The target was profilin, a small actin-binding protein, from the plant Noccaea caerulescens. The site of interest lay on helices and loops near both ends of its chain, and the binder was a 118-residue nanobody.

Target sequence: MSGWDAYVKALTGNGQITGAAIYGQGKPPALWAASSASFIKADEVSALNTGLADSKAFDALSGTGFFINGVKFMKLNSELGHVIRGKQGEQAAVAAFSKKAIIIAVGKASPQEISNPVEKMAADLSAKGF

Starting nanobody: QVQLQESGGGLVQPGGSLRLSCAASGSIGIILAMGWYRQVPGKERELVATIFSDGSTYFADSARGRFTISRGNAKNTVYLQMNNLKPEDTAVYYCWSLRYGGGLRFTWGQGTQVTVSS

Backbone model:
Amino acid sequence: MSGWDAYVKALTGNGQITGAAIYGQGKPPALWAASSASFIKADEVSALNTGLADSKAFDALSGTGFFINGVKFMKLNSELGHVIRGKQGEQAAVAAFSKKAIIIAVGKASPQEISNPVEKMAADLSAKGF
Amino acid sequence: QVQLQESGGGLVQPGGSLRLSCAASGSIGIILAMGWYRQVPGKERELVATIFSDGSTYFADSARGRFTISRGNAKNTVYLQMNNLKPEDTAVYYCWSLRYGGGLRFTWGQGTQVTVSS
Repeated sequence: MSGWDAYVKALTGNGQITGAAIYGQGKPPALWAASSASFIKADEVSALNTGLADSKAFDALSGTGFFINGVKFMKLNSELGHVIRGKQGEQAAVAAFSKKAIIIAVGKASPQEISNPVEKMAADLSAKGF
Repeated sequence: QVQLQESGGGLVQPGGSLRLSCAASGSIGIILAMGWYRQVPGKERELVATIFSDGSTYFADSARGRFTISRGNAKNTVYLQMNNLKPEDTAVYYCWSLRYGGGLRFTWGQGTQVTVSS
């Protein structure tokens, strides 16, 4: 129960993003808000958080892919410390770091179309110290 | 501590307009977002509108096109302009804020009644 629900609704409100969540970075990452309780599993968030923070884990995801609610996404054009992008069929998934958060979204659109609003939100939060 | 004080509610005929105001006072800190939700007795609360610290906004489908949200010059006040009001808009409207200052805090106001006569 937090105001972070408004951020998740802003992501899903454009129609291309079908699910989203925001977690605080950490070990383990802390849930701030999600579009549904079943959007992503805790261990899947941890793998993305570690993959964004650690170069060995980042590289390993190129071979293993990453998972959102059990769905495997193949890692694509990604940037350590900033953003992981992936695709599974017609779906794209994005996980981006802000200063204190990890923002995760899935939608039926290109990886760049999902990535744009997620990265913009991450940058805006970073500018406010989050 | 932060207090949120709503005002501007009242009785209005269908098709009319009301402007709700919400002023935040106390140890405000950094405001990340402010907004409005509403509650009809016996129903779940509905998020109506949000204004984020960067000025971007969100509206629920029920409000989009009829309501606007803005900040006052001091940025610790938020307004909800409600136009073309319908009986379905009858509810208690609560201001809320998400802020950071010694921790992440979510705060609700006391609420203001909006009644749209049928």

Target helices contributed Gly3, Trp4, Ala6, Tyr7, Lys9, Ala10, Gly13, Asp124 and Lys128 to the site, and loops added Met1, Ser2 and Phe130. All structures and effects on binding described here were predicted by computation, not measured in a laboratory. Each mutant was compared with the incumbent, the best design so far, beginning with a starting nanobody that could not be placed reliably on the target.

## Mutant 1: Leu32→Tyr

Introducing Leu32→Tyr into CDR1, the binder's first recognition loop, decreased its predicted affinity. Neither version had a dependable pose, so contacts could not explain why the larger aromatic side chain fared worse.

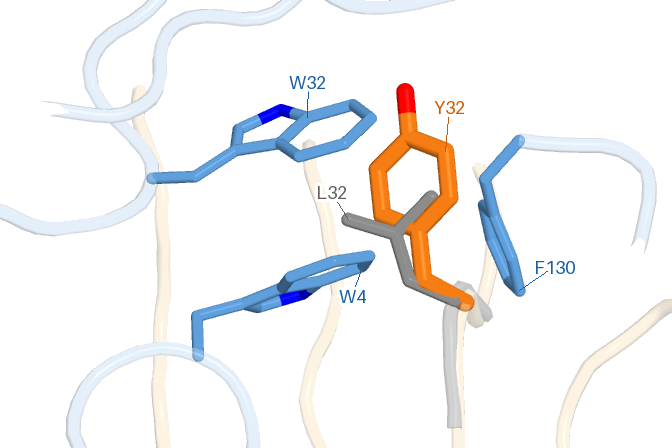
Leu32→Tyr near target Trp4, Trp32 and Phe130, with the old binder overlaid on the new pose (old side chain gray, new orange, target residues blue). Dashes in these pictures mark polar contacts in a single prediction; only those that persist from model to model count as bonds in the text.

## Mutant 2: Ala33→Lys

Within CDR1, the Ala33→Lys change lowered computed affinity. A long, positively charged side chain replaced a methyl group, but the binding geometry remained uncertain and offered no explanation.

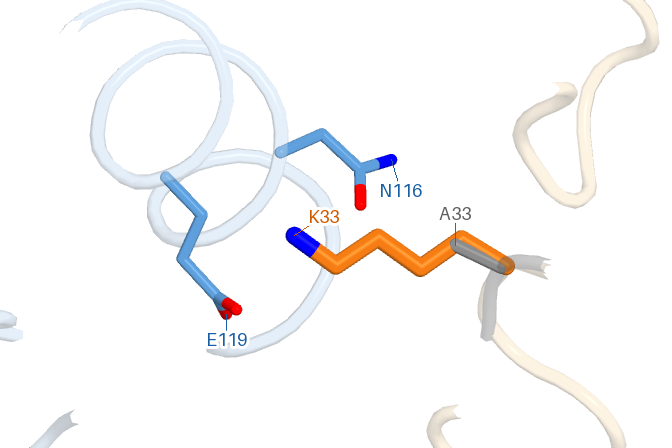
Ala33→Lys near target Asn116 and Glu119, with the old binder overlaid on the new pose.

## Mutant 3: Leu32→Thr

The model suggested that Leu32→Thr left affinity lower than before. Small, polar threonine thus joined tyrosine in falling short of leucine, again without interpretable contacts. The starting design remained the incumbent.

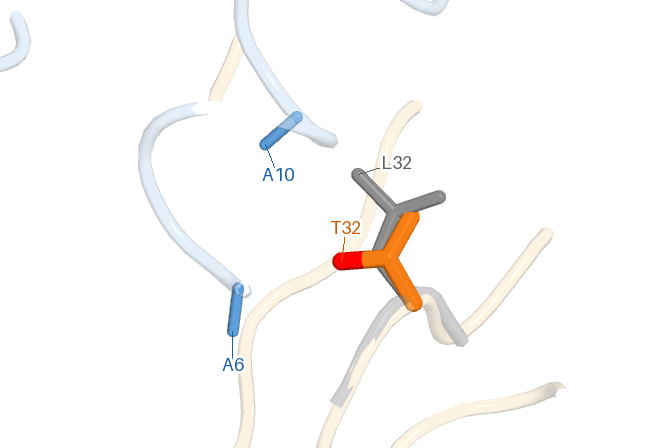
Leu32→Thr near target Ala6 and Ala10, with the old binder overlaid on the new pose.

## Mutant 4: Phe106→Tyr

Under Phe106→Tyr, in CDR3, predicted affinity went up. The previously uncertain complex became well defined, with Tyr106 resting against target Ser2 and Gly3. The added hydroxyl may have suited the polar groups of the target's N terminus, although no hydrogen bond was identified. This mutant became the incumbent.

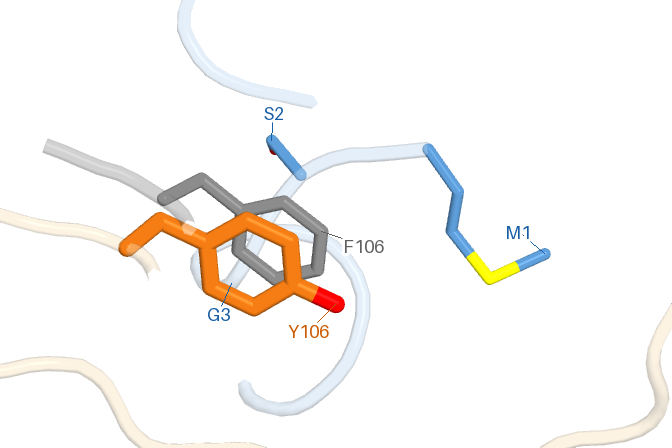
Phe106→Tyr beside target Met1, Ser2 and Gly3.

## Mutant 5: Leu104→Val

Bearing Leu104→Val in CDR3, the binder was expected to bind with about the same strength. Both side chains lay against target Trp4 and Phe130, suggesting that the shorter aliphatic group covered this aromatic patch adequately. The incumbent kept its leucine.

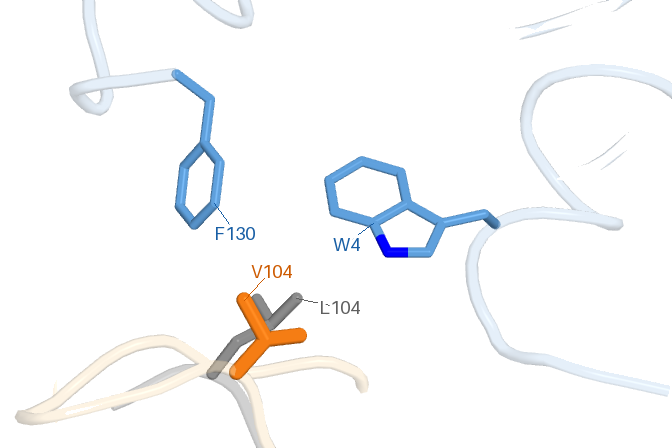
Leu104→Val beside target Trp4 and Phe130.

## Mutant 6: Leu98→Tyr and Tyr100→Val

Introducing Leu98→Tyr and Tyr100→Val into CDR3 decreased modelled affinity. In the incumbent, Leu98 touched target Gly3 and Trp4, while Tyr100 met target Phe130. The mutant could not be positioned with confidence. Burying a hydroxyl or losing an aromatic contact might have been responsible, but the paired edits could not be separated.

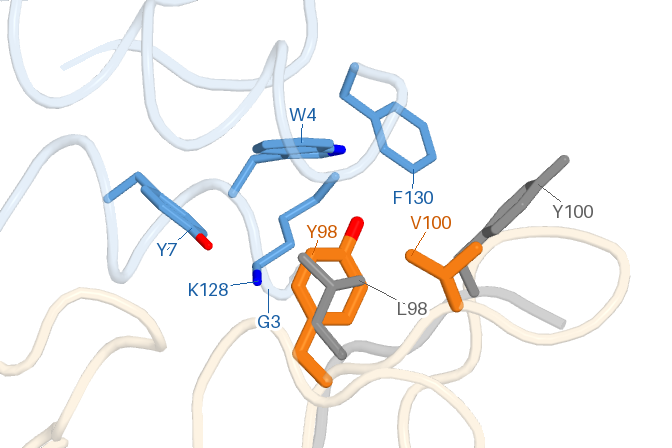
Leu98→Tyr and Tyr100→Val with target Gly3, Trp4, Tyr7, Lys128 and Phe130.

## Mutant 7: Phe52→Tyr

Within CDR2, the Phe52→Tyr change sharply reduced predicted affinity. Phe52 had covered Ala6, Tyr7 and Ala10 on the target helix, whereas the mutant had no reliable placement. This largely nonpolar surface probably offered a hydroxyl nothing to replace its hydrogen bonds with water.

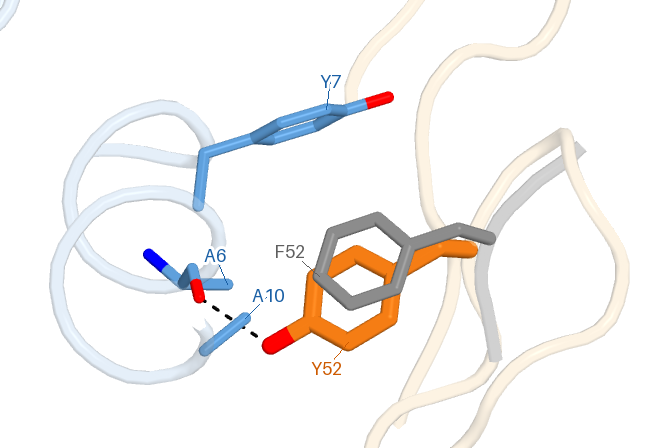
Phe52→Tyr beside target Ala6, Tyr7 and Ala10.

## Mutant 8: Tyr100→Leu

The model suggested that Tyr100→Leu left affinity far lower than before. The tyrosine's contact with target Phe130 gave way to an uncertain pose. A need for an aromatic ring here would fit both this result and the earlier valine-containing mutant.

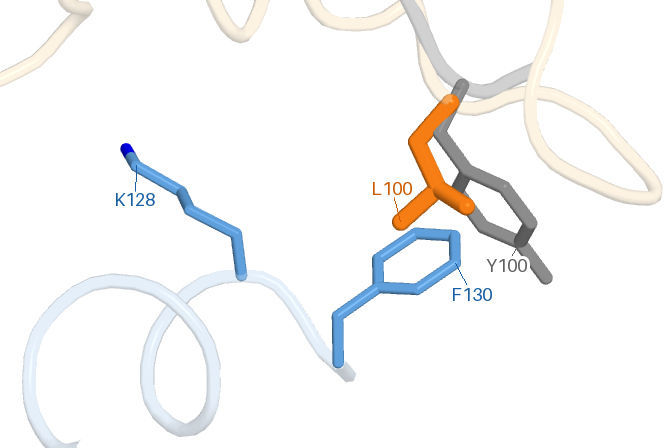
Tyr100→Leu near target Lys128 and Phe130, with the mutant overlaid on the incumbent's pose.

## Mutant 9: Leu32→Met

Under Leu32→Met, computed affinity went down. In the incumbent, Leu32 nestled against target Trp4, Lys128 and Phe130, and its backbone hydrogen-bonded to target Tyr7. Methionine left the arrangement in doubt. Since tyrosine and threonine had also lost ground, leucine's size and branched shape seemed to matter beyond hydrophobicity alone.

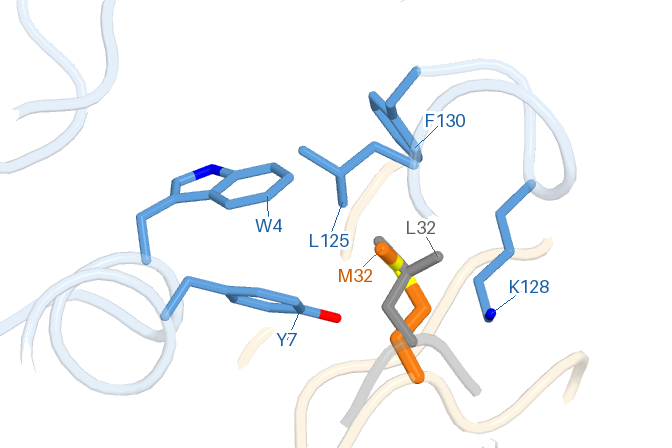
Leu32→Met among target Trp4, Tyr7, Leu125, Lys128 and Phe130.

## Mutant 10: Ser53→Asp

Bearing Ser53→Asp in CDR2, the binder was predicted to bind much less strongly. Ser53 had touched target Lys128, but despite the prospect of a salt bridge, aspartate yielded no trustworthy complex. One possible cause was excess negative charge, since the binder's neighbouring Asp54 already lay close to target Asp124.

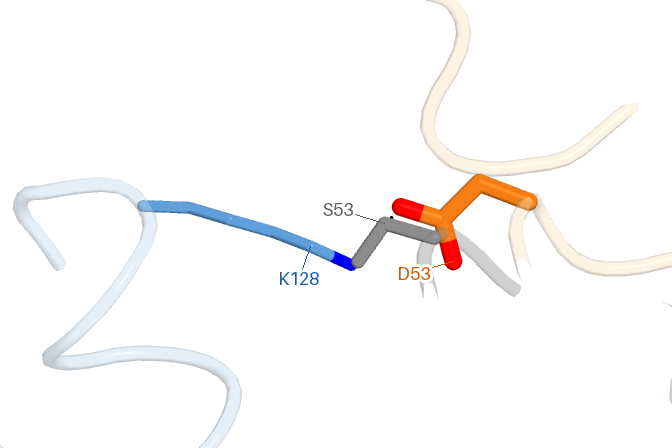
Ser53→Asp beside target Lys128.

## Mutant 11: Ala33→Val and Leu104→Trp

Introducing Ala33→Val and Leu104→Trp greatly decreased expected affinity. Ala33 had contacted target Tyr7, and Leu104 target Trp4 and Phe130, but the mutant's contacts were unresolved. Both edits added bulk, making crowding plausible, though neither could be blamed individually.

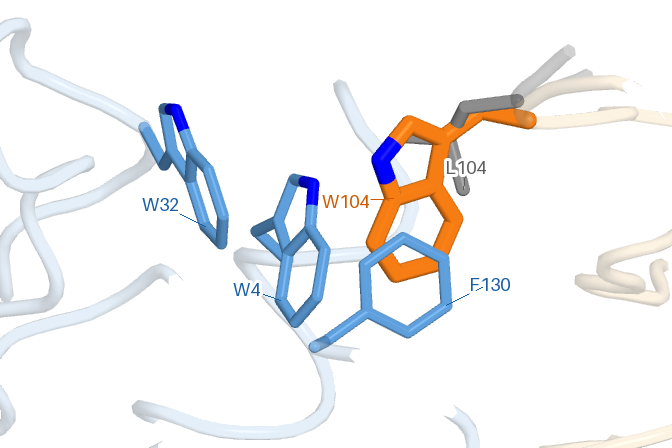
Leu104→Trp near target Trp4, Trp32 and Phe130.

## Mutant 12: Tyr106→Ser

Within CDR3, the Tyr106→Ser change cut predicted affinity steeply. Serine retained a hydroxyl but was probably too short to reproduce tyrosine's packing against target Ser2 and Gly3, and the pose became unreliable. The incumbent still carried only Phe106→Tyr.

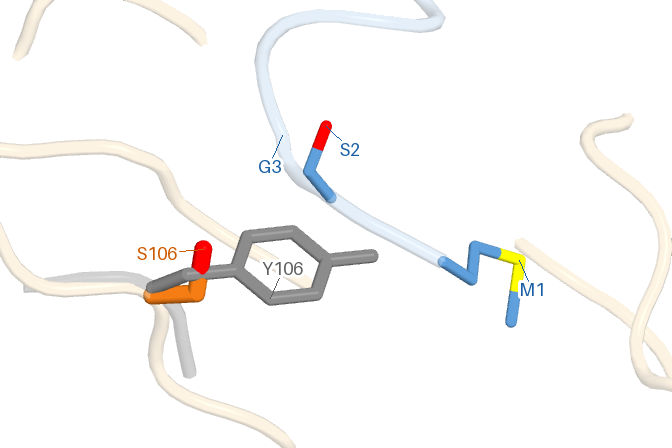
Tyr106→Ser beside target Met1, Ser2 and Gly3.

## Mutant 13: Leu98→Phe

The model suggested that Leu98→Phe left affinity far higher than before. Phenylalanine preserved leucine's contacts with target Gly3 and Trp4 and also reached Tyr7. This wider aromatic packing apparently outweighed the loss of contacts between binder Ala33 and target Tyr7, and between binder Thr50 and target Ala6. The earlier tyrosine here may have been undermined by its hydroxyl or by the accompanying edit. Leu98→Phe was carried into the new incumbent.

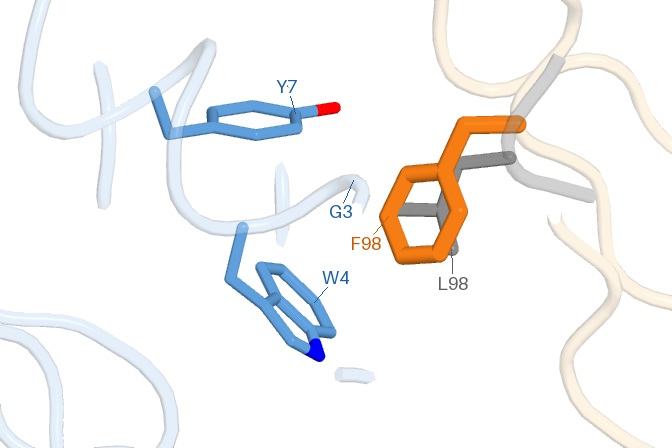
Leu98→Phe beside target Gly3, Trp4 and Tyr7.

## Mutant 14: Tyr106→Arg

Under Tyr106→Arg, modelled affinity fell sharply. Tyr106 now touched only target Gly3, yet replacing it left the binder without a convincing placement. Arginine had ample reach, so its positive charge or shape may have been ill suited to the target's N terminus.

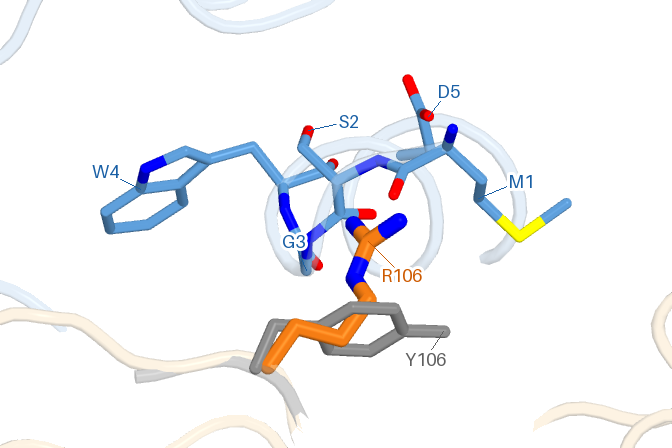
Tyr106→Arg near target Met1 through Asp5, with the mutant overlaid on the incumbent's pose.

## Mutant 15: Asp54→Pro and Tyr106→Gln

Bearing Asp54→Pro and Tyr106→Gln, the binder was predicted to bind more strongly. In CDR2, Asp54 had formed a salt bridge with target Lys120 while pressing against the like-charged target Asp124. Proline kept the Asp124 contact but shed both the bridge and the repulsion.

Where Tyr106 had met only target Gly3, glutamine touched Ser2 and Gly3 and hydrogen-bonded to the Met1 backbone. Binder Trp108 also gained contact with Met1. Either edit, or both, could have driven the gain, and both were retained.

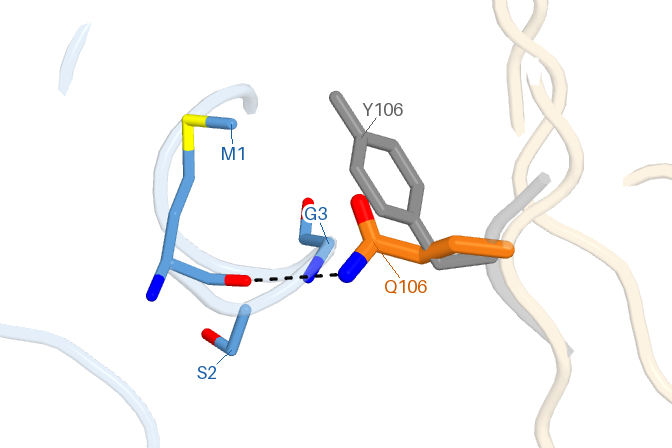
Tyr106→Gln beside target Met1, Ser2 and Gly3.

## The resulting interface

Mutant 15 was the best design overall. It differed from the start by Asp54→Pro, Leu98→Phe and Phe106→Gln, and had a confidently modelled interface and much higher predicted affinity.

Final nanobody: QVQLQESGGGLVQPGGSLRLSCAASGSIGIILAMGWYRQVPGKERELVATIFSPGSTYFADSARGRFTISRGNAKNTVYLQMNNLKPEDTAVYYCWSFRYGGGLRQTWGQGTQVTVSS

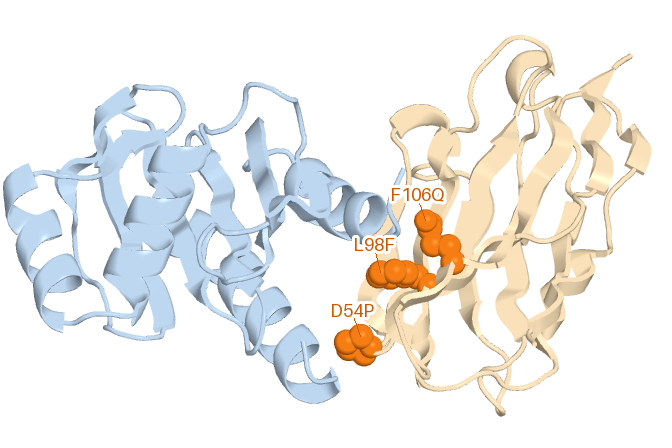
The final complex, with the target pale blue, the binder pale orange and side chains differing from the start as orange spheres.

The predictions favoured a hydrophobic core, with binder Phe52 and Phe98 against the target's N-terminal helix. Around target Phe130, they favoured leucine at binder position 32, an aromatic ring at 100 and a modest aliphatic side chain at 104. Binder Tyr37, Leu47, Tyr58, Trp96 and Trp108 supplied further contacts but were never varied.

At the edges, the preference appeared to be for an uncharged polar side chain with sufficient reach at 106 and, less certainly, a neutral residue at 54 facing target Asp124. The predictions argued against a hydroxyl on the ring at 52, an acid at 53, and serine or arginine at 106, and more tentatively against extra bulk at 33 or 104.